# Substitutions in a minibinder against translation initiation factor 2 subunit beta

The target was translation initiation factor 2 subunit beta.

Target sequence: MDLKNYDDLLDEAYNKIPENVKQSSRFEIPNVKLRYEGKNTYITNFNKIIDTLNRSRKHFIGIFLKNVGTMGEIRGNQLFLKSRFKHTVLDRLIKEYAKEYILCNVCNKPDTRITKEGRKQVLKCTACGARTEIKEK

Starting binder sequence: PSEYEDELEELIEEEERAMRKLAEALKLALLSAKSKKNAAEIRREYGEYEIQMKAWFKEMKRELRKKIKEERAANQ

A model of the two together, with the target as the first chain:
Amino acid sequence: MDLKNYDDLLDEAYNKIPENVKQSSRFEIPNVKLRYEGKNTYITNFNKIIDTLNRSRKHFIGIFLKNVGTMGEIRGNQLFLKSRFKHTVLDRLIKEYAKEYILCNVCNKPDTRITKEGRKQVLKCTACGARTEIKEK
Amino acid sequence: PSEYEDELEELIEEEERAMRKLAEALKLALLSAKSKKNAAEIRREYGEYEIQMKAWFKEMKRELRKKIKEERAANQ
Repeated sequence: MDLKNYDDLLDEAYNKIPENVKQSSRFEIPNVKLRYEGKNTYITNFNKIIDTLNRSRKHFIGIFLKNVGTMGEIRGNQLFLKSRFKHTVLDRLIKEYAKEYILCNVCNKPDTRITKEGRKQVLKCTACGARTEIKEK
Repeated sequence: PSEYEDELEELIEEEERAMRKLAEALKLALLSAKSKKNAAEIRREYGEYEIQMKAWFKEMKRELRKKIKEERAANQ
């Protein structure tokens, strides 16, 4: 069966959009919206943040929770954190994730994906074609 | 849980994200539509992208499920 890769199909679909329309759809990571419950924090707009980052929940959570330094889990459309955190701390950690795993090291555009080449992970930029190895986390 | 089972879970999540990205791309494309006829053509084209993308994901999931089944057979 001769199937076109979904990445290529998405690129085709996006390239049909006029550039002036694309400029109105900028990559801006939403600031976290928090709800506190006792000593715990919920990121209530978690799904909107994940949709913007365009990465798997598992990949993001594995790295983000390690950097936050607490237990956490997805609960519905929200991310639960077992501790209180200021929004400035969480916003910074999400931006650091994007800097390392989303933004292209060459052109600084977010049009990237993580692919597996053998046993290593590569950040592939679809805007400029750059390929950068993601060093061990 | 095996490495293939983790890959299948990530592939399912990736399909959901891919469909949301295609839906957003359609919304942007429709902002540039010049007529009802042009909008209908855009919707048809993006419908074809959706069908082809789902076919790709279906095959990749099928291949992973086959590997999981073979791995389980080898391990009892």

All structures and binding effects described here were predicted by computation, and none was measured.

## Design 1: A25Y

In the binder's first helix, Ala25, which touched only target Tyr14, was replaced by tyrosine. The A25Y variant's predicted binding surpassed that of the starting binder, and it became the parent, the best design so far and the basis for further substitutions. The new ring lay against target Leu10, Ala13, Tyr14 and Ile17, probably covering a nonpolar patch that a methyl group had left largely bare.

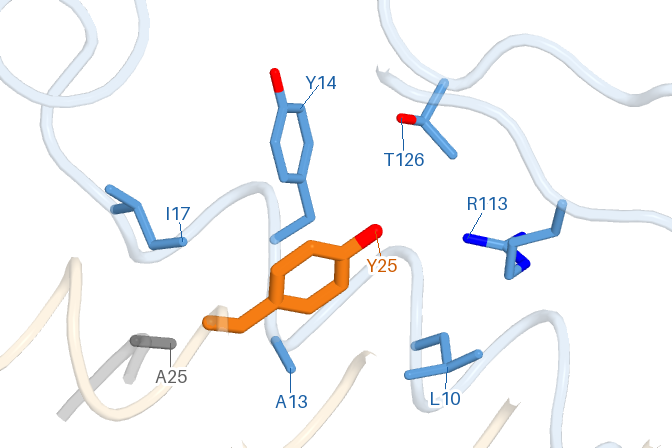
A25Y beside target Leu10, Ala13, Tyr14 and Ile17, with the old side chain gray, the new one orange and target residues blue. In every panel, a dashed line is a polar contact in that particular model; the text follows the consensus of the predictions, so the two can differ.

## Design 2: E3D

Near the binder's N-terminus, Glu3 formed a salt bridge with target Arg119. The binder bearing E3D was predicted to perform like the parent. The shorter aspartate kept the charge but found no consistent partner, suggesting that the bridge had contributed little.

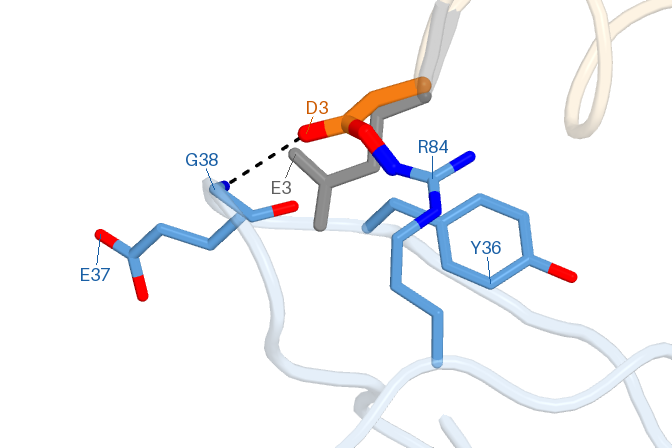
E3D, with the parent laid onto the new pose, and target Tyr36, Glu37, Gly38 and Arg84.

## Design 3: Y25V

Binder Tyr25, lying across target Leu10, Ala13, Tyr14 and Ile17, was changed to valine. Introduced into the parent, Y25V impaired predicted binding. The complex could not be modelled reliably, so the explanation is tentative: valine is nonpolar, but it is too short to cover the same area and is less suited to a helix.

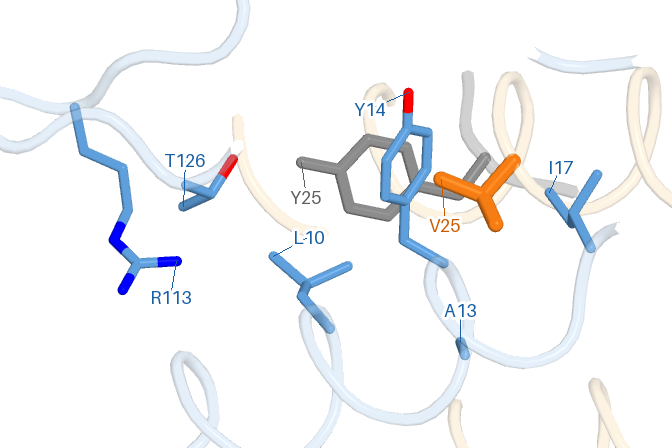
Y25V with target Leu10, Ala13, Tyr14 and Ile17.

## Design 4: Y25F

Phenylalanine was tried at the same binder position, retaining the ring over the target patch without its hydroxyl. Y25F was informative because it did not move predicted binding. Phe25 met the same four target residues, implying that the ring supplied the benefit in this parent. Tyrosine was retained.

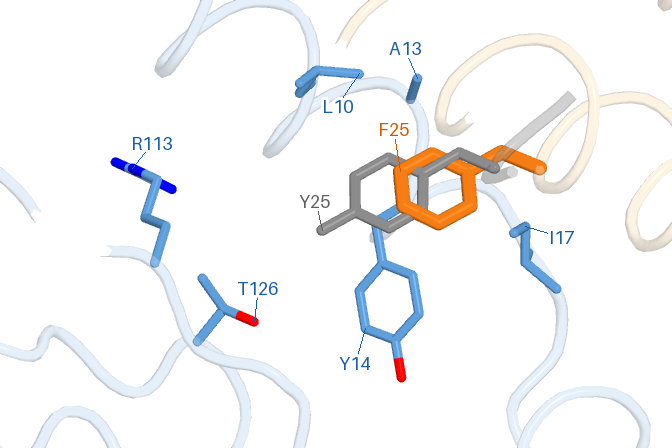
Y25F with target Leu10, Ala13, Tyr14 and Ile17.

## Design 5: A55T

Ala55, in the binder's second helix, only grazed target Leu3. In essence, A55T left computed binding as it was. Threonine came no closer to real contact with the leucine. A salt bridge between binder Glu9 and target Lys58 disappeared without evident cost.

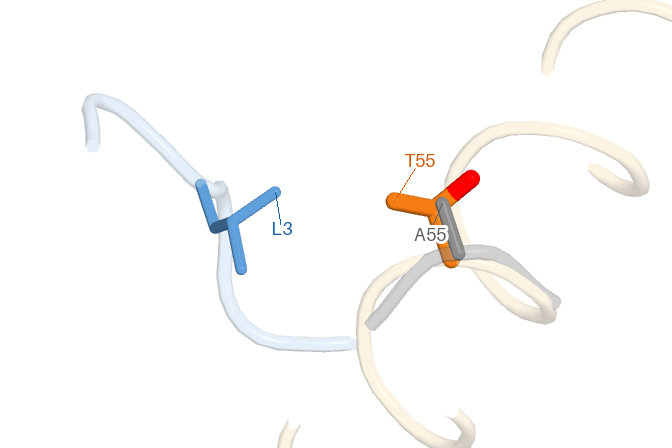
A55T near target Leu3, with the parent laid onto the new pose.

## Design 6: E3V

Binder Glu3, the partner of target Arg119, was replaced by uncharged valine. The E3V variant's predicted binding paralleled the parent's. Valine made no lasting contact with the target. Neither shortening nor removing the acid had mattered, perhaps because an exposed ion pair gains little over hydration of the separate charges.

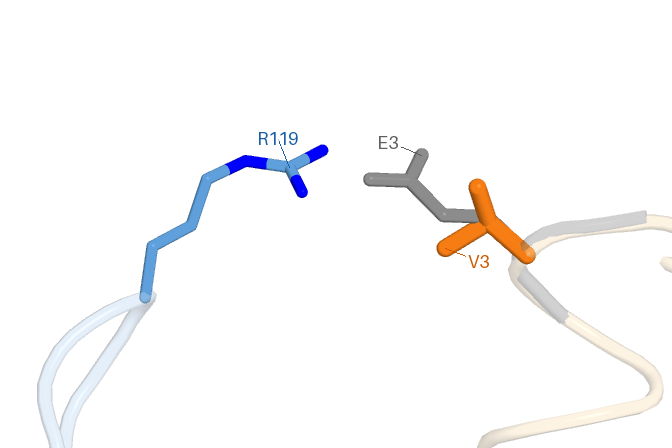
E3V and target Arg119, with the parent laid onto the new pose.

## Design 7: L31M

Leu31, late in the binder's first helix, rested against target Val21. The binder bearing L31M performed like the parent in the predictions. The more flexible methionine did not settle on any target residue, so the original contact was probably peripheral.

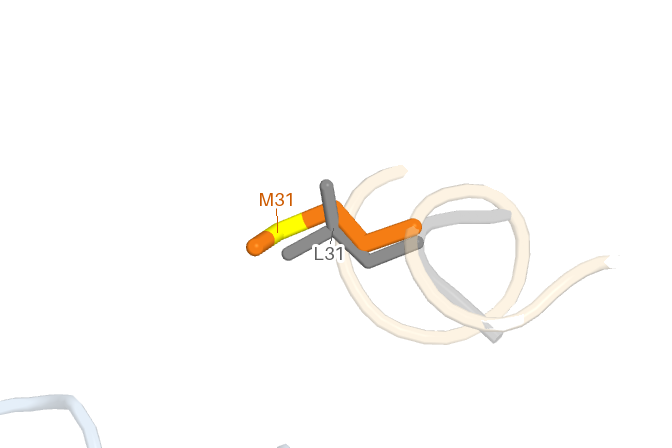
L31M, with the parent laid onto the new pose and no target residue near enough to draw.

## Design 8: L31F

The same binder leucine, next to target Val21, was exchanged for phenylalanine. Placed in the parent, L31F did not alter predicted binding. The ring preserved the Val21 contact but gained no other, and its extra bulk apparently had little to cover.

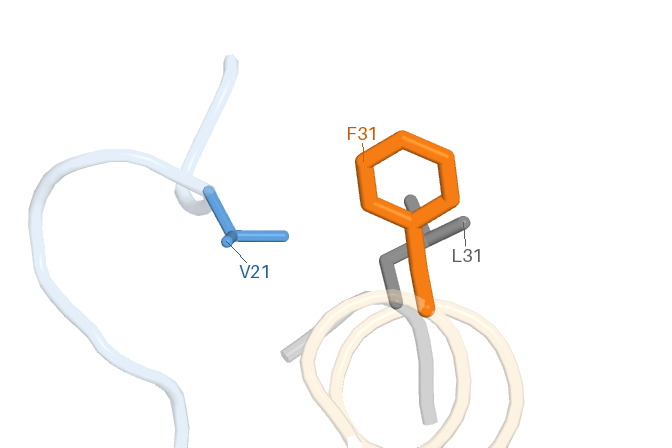
L31F beside target Val21, with the parent laid onto the new pose.

## Design 9: E13A

Glu13, in the binder's first helix, brushed target Ser56 and Lys58. Trimming it through E13A had no appreciable effect on modelled binding. Alanine reached neither residue consistently, which suggested that an acid merely lying near a lysine had been worth little.

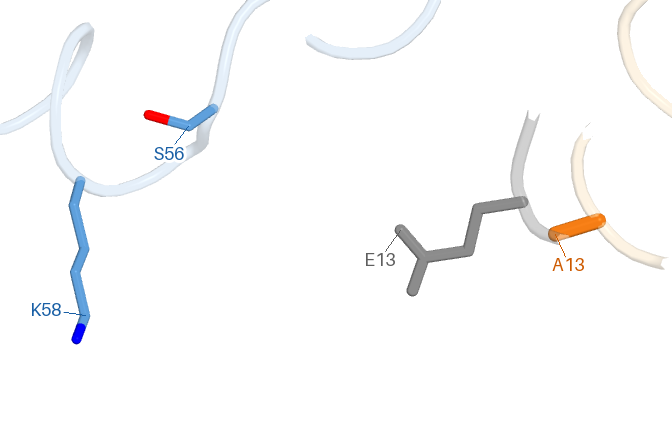
E13A with target Ser56 and Lys58.

## Design 10: E10Q

One turn earlier, binder Glu10 made glancing contact with target Lys116 and Gln121. E10Q, which removed its charge, essentially left predicted binding unchanged. The pose shifted, however: glutamine met target His87, while binder Arg17 lost contact with target Arg55. The rearrangement brought no net advantage, and the parent was kept.

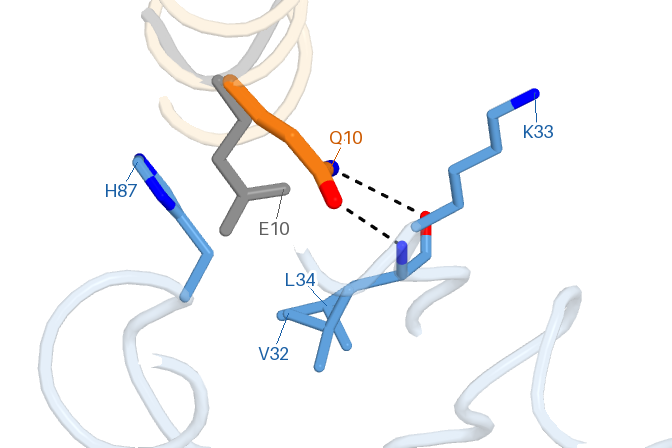
E10Q with target Val32, Lys33, Leu34 and His87, the parent laid onto the new pose.

## Design 11: E59Q

Glu59, in the binder's second helix, leaned against target Leu3. The E59Q variant's computed binding matched the parent's. Glutamine maintained the contact, as would be expected if the leucine responded to the side chain's shape and was indifferent to its charge.

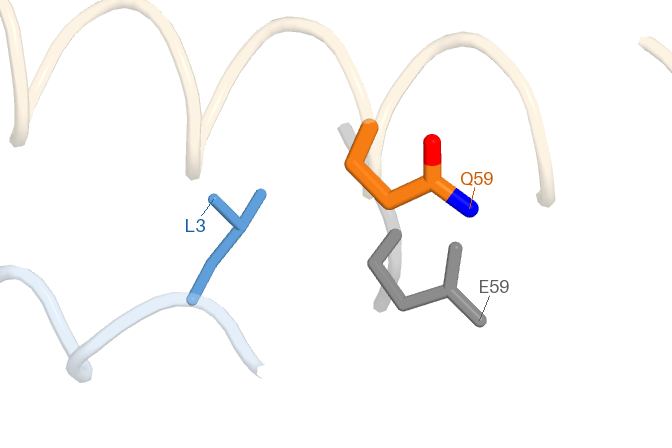
E59Q beside target Leu3.

## Design 12: Y25N

Binder Tyr25, covering target Leu10, Ala13, Tyr14 and Ile17, was replaced by asparagine. The binder bearing Y25N was predicted to underperform the parent. No dependable binding arrangement emerged. A short polar amide would plausibly make a poor partner for this nonpolar surface, and asparagine, like valine, lacked the reach of a ring.

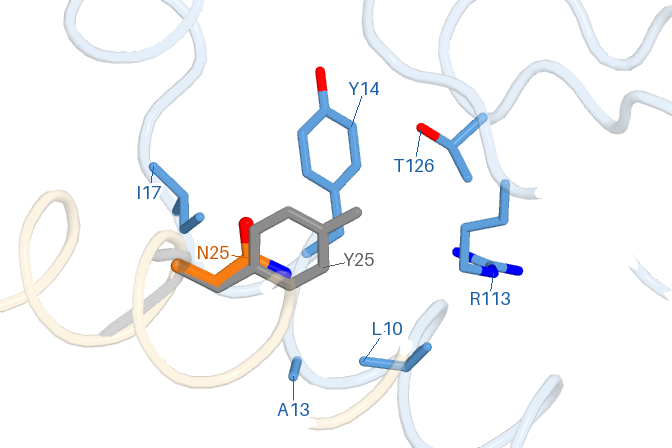
Y25N, laid onto the parent's pose, with target Leu10, Ala13, Tyr14 and Ile17.

## Design 13: E45M

Glu45, in the binder's second helix, lay just within reach of target Lys16. Swapped into the parent, E45M did not change predicted binding. Methionine made fuller contact with the lysine, but any nonpolar gain may have been offset by the loss of a complementary charge.

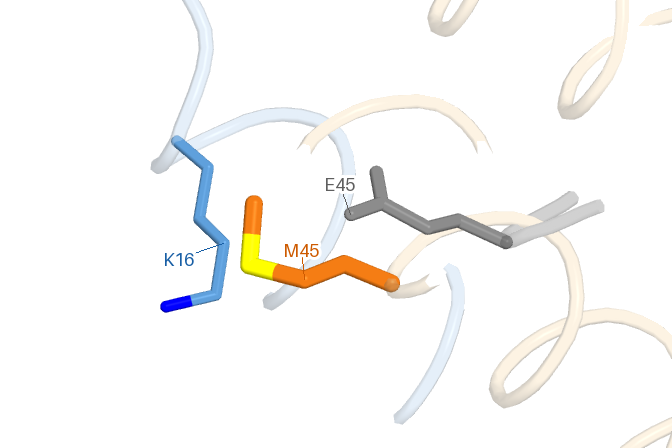
E45M beside target Lys16.

## Design 14: K21R

Lys21, in the binder's first helix, touched target Leu10 and Arg113, hydrogen-bonded to the backbone of target Thr112 and sat near the like charge of target Arg55. K21R merited attention because it improved predicted binding, and the variant became the parent.

Arginine kept the Leu10 contact and hydrogen-bonded to the backbone of target Pro110. Nearby, binder Tyr25 gained a hydrogen bond to target Asp111, and binder Leu28 reached target Arg26. The guanidinium group, with its greater reach and multiple donors, probably seated the helix better against the Pro110 loop, enough to outweigh the nearness of target Arg26 and Arg55.

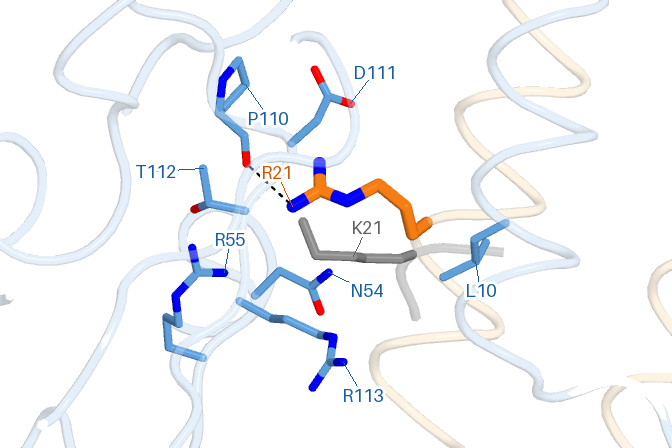
K21R with target Leu10, Arg55, Pro110, Asp111, Thr112 and Arg113.

## Design 15: Y49I

Tyr49, in the binder's second helix, contacted target Leu9, Glu12, Ala13 and Lys16. The net effect of Y49I was to boost predicted binding, and it was carried forward alongside A25Y and K21R.

Isoleucine touched the same four residues, while binder Glu45 and Tyr46 closed in on target Lys16. Binder Arg21 and Tyr25 lost contact with target Leu10. The smaller side chain may have let the second helix sit more snugly, although this exchange of contacts did not by itself explain the gain.

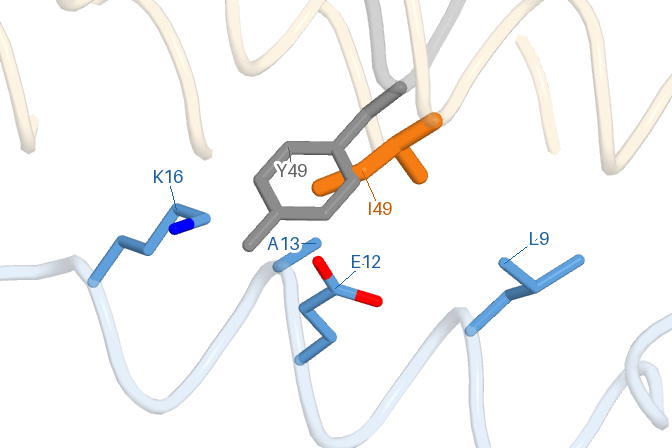
Y49I with target Leu9, Glu12, Ala13 and Lys16.

## Design 16: E14D

Glu14, in the binder's first helix, lay against target Tyr6. The E14D variant's predicted binding fell far below the parent's. Aspartate scarcely reached the tyrosine, and binder Glu45 lost its contact with target Lys16. With charge conserved, the likely causes were the missing methylene and aspartate's lower helix propensity. The same shortening had been harmless at binder position 3.

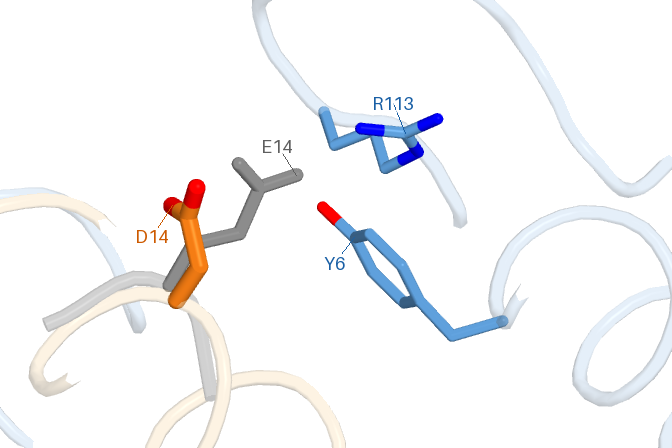
E14D with target Tyr6 and Arg113.

## Design 17: A55Y

Binder Ala55, at the fringe of target Leu3, was enlarged to tyrosine. The binder bearing A55Y was predicted to perform much like the parent. The ring did make contact with the leucine, but covering a residue so near the target's possibly mobile N-terminus seemed to earn little.

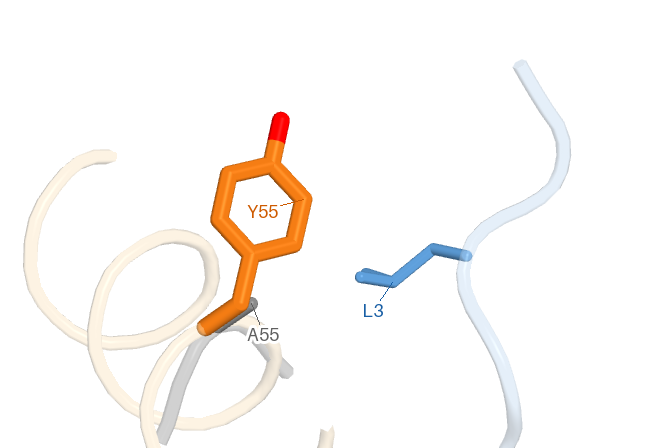
A55Y beside target Leu3.

## Design 18: Y25M

Binder Tyr25 now contacted target Ala13, Tyr14 and Ile17 and hydrogen-bonded to target Asp111. Introduced into this parent, Y25M severely impaired predicted binding.

Methionine retained the three nonpolar contacts but lost Asp111. Binder Arg21 traded its hydrogen bond with target Pro110 for one with target Tyr6, binder Arg17 lost its backbone hydrogen bond to target Asn54, and binder Leu28 left target Arg26. A flexible chain apparently could not support this network as the rigid ring had. The hydroxyl's share remained unknown, since phenylalanine had been tried only before the Asp111 bond appeared.

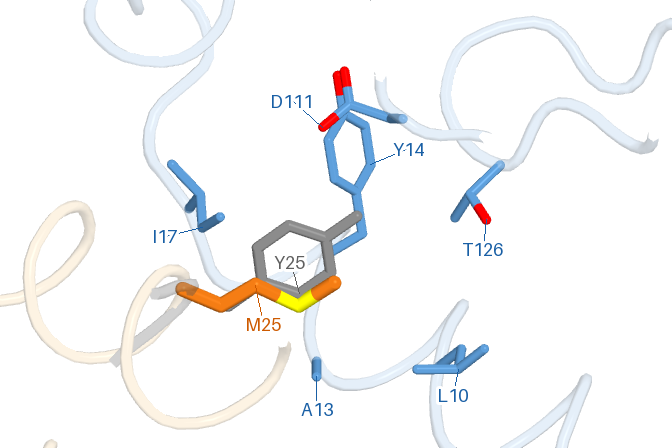
Y25M with target Ala13, Tyr14, Ile17 and Asp111.

## Design 19: A18G

Ala18, in the binder's first helix, pressed its methyl group against target Tyr6. A18G was notable because it improved predicted binding, and it was retained. The backbone of Gly18 formed a hydrogen bond with the tyrosine, while binder Arg17 lost a contact with target Ser56. Glycine usually destabilizes a helix, but here removing the methyl probably gave the tyrosine hydroxyl access to the main chain.

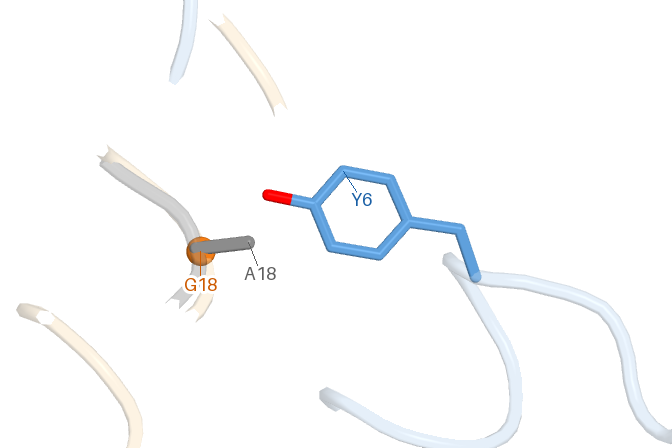
A18G beside target Tyr6.

## The final design

The best design overall was A18G+K21R+A25Y+Y49I. Its predicted binding was far better than that of the starting binder, and its interface was modelled with confidence.

Final binder sequence: PSEYEDELEELIEEEERGMRRLAEYLKLALLSAKSKKNAAEIRREYGEIEIQMKAWFKEMKRELRKKIKEERAANQ

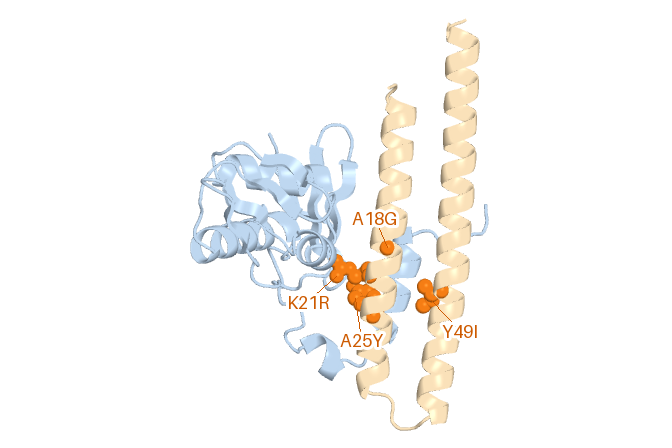
The final complex, with the target pale blue, the binder pale orange and the side chains that differ from the start shown as orange spheres.

## What the target wants from a binder

The predictions favored two binder helices laid against the target's N-terminal helix, from Tyr6 to Lys16, and the residues just beyond it. Binder position 25 needed an aromatic ring over target Ala13, Tyr14 and Ile17, with tyrosine also able to bond to target Asp111. At binder position 21, arginine was preferred to lysine and engaged the backbone of target Pro110 and Thr112. At binder position 49, compact isoleucine was preferred to tyrosine.

Target Tyr6 called for close complementarity: the full length of glutamate at binder position 14 and the open backbone of glycine at position 18. Binder Met53, Trp56 and Phe57 also surrounded it. Elsewhere, binder Arg17 bonded to target Asn54, binder Arg20 paired with target Asp51, binder Leu28 covered target Ile17 and Val21, and binder Tyr46 bonded to the backbone of target Ala13. These supporting residues were never substituted, so their importance was inferred from the models alone.

The predictions argued against valine, asparagine or methionine at binder position 25 and against aspartate at position 14. The changes tried at binder positions 3, 10, 13, 31, 45, 55 and 59 made little difference. Predicted gains came from a better fit at the center of the interface, whereas adding bulk or altering charge at its rim brought none.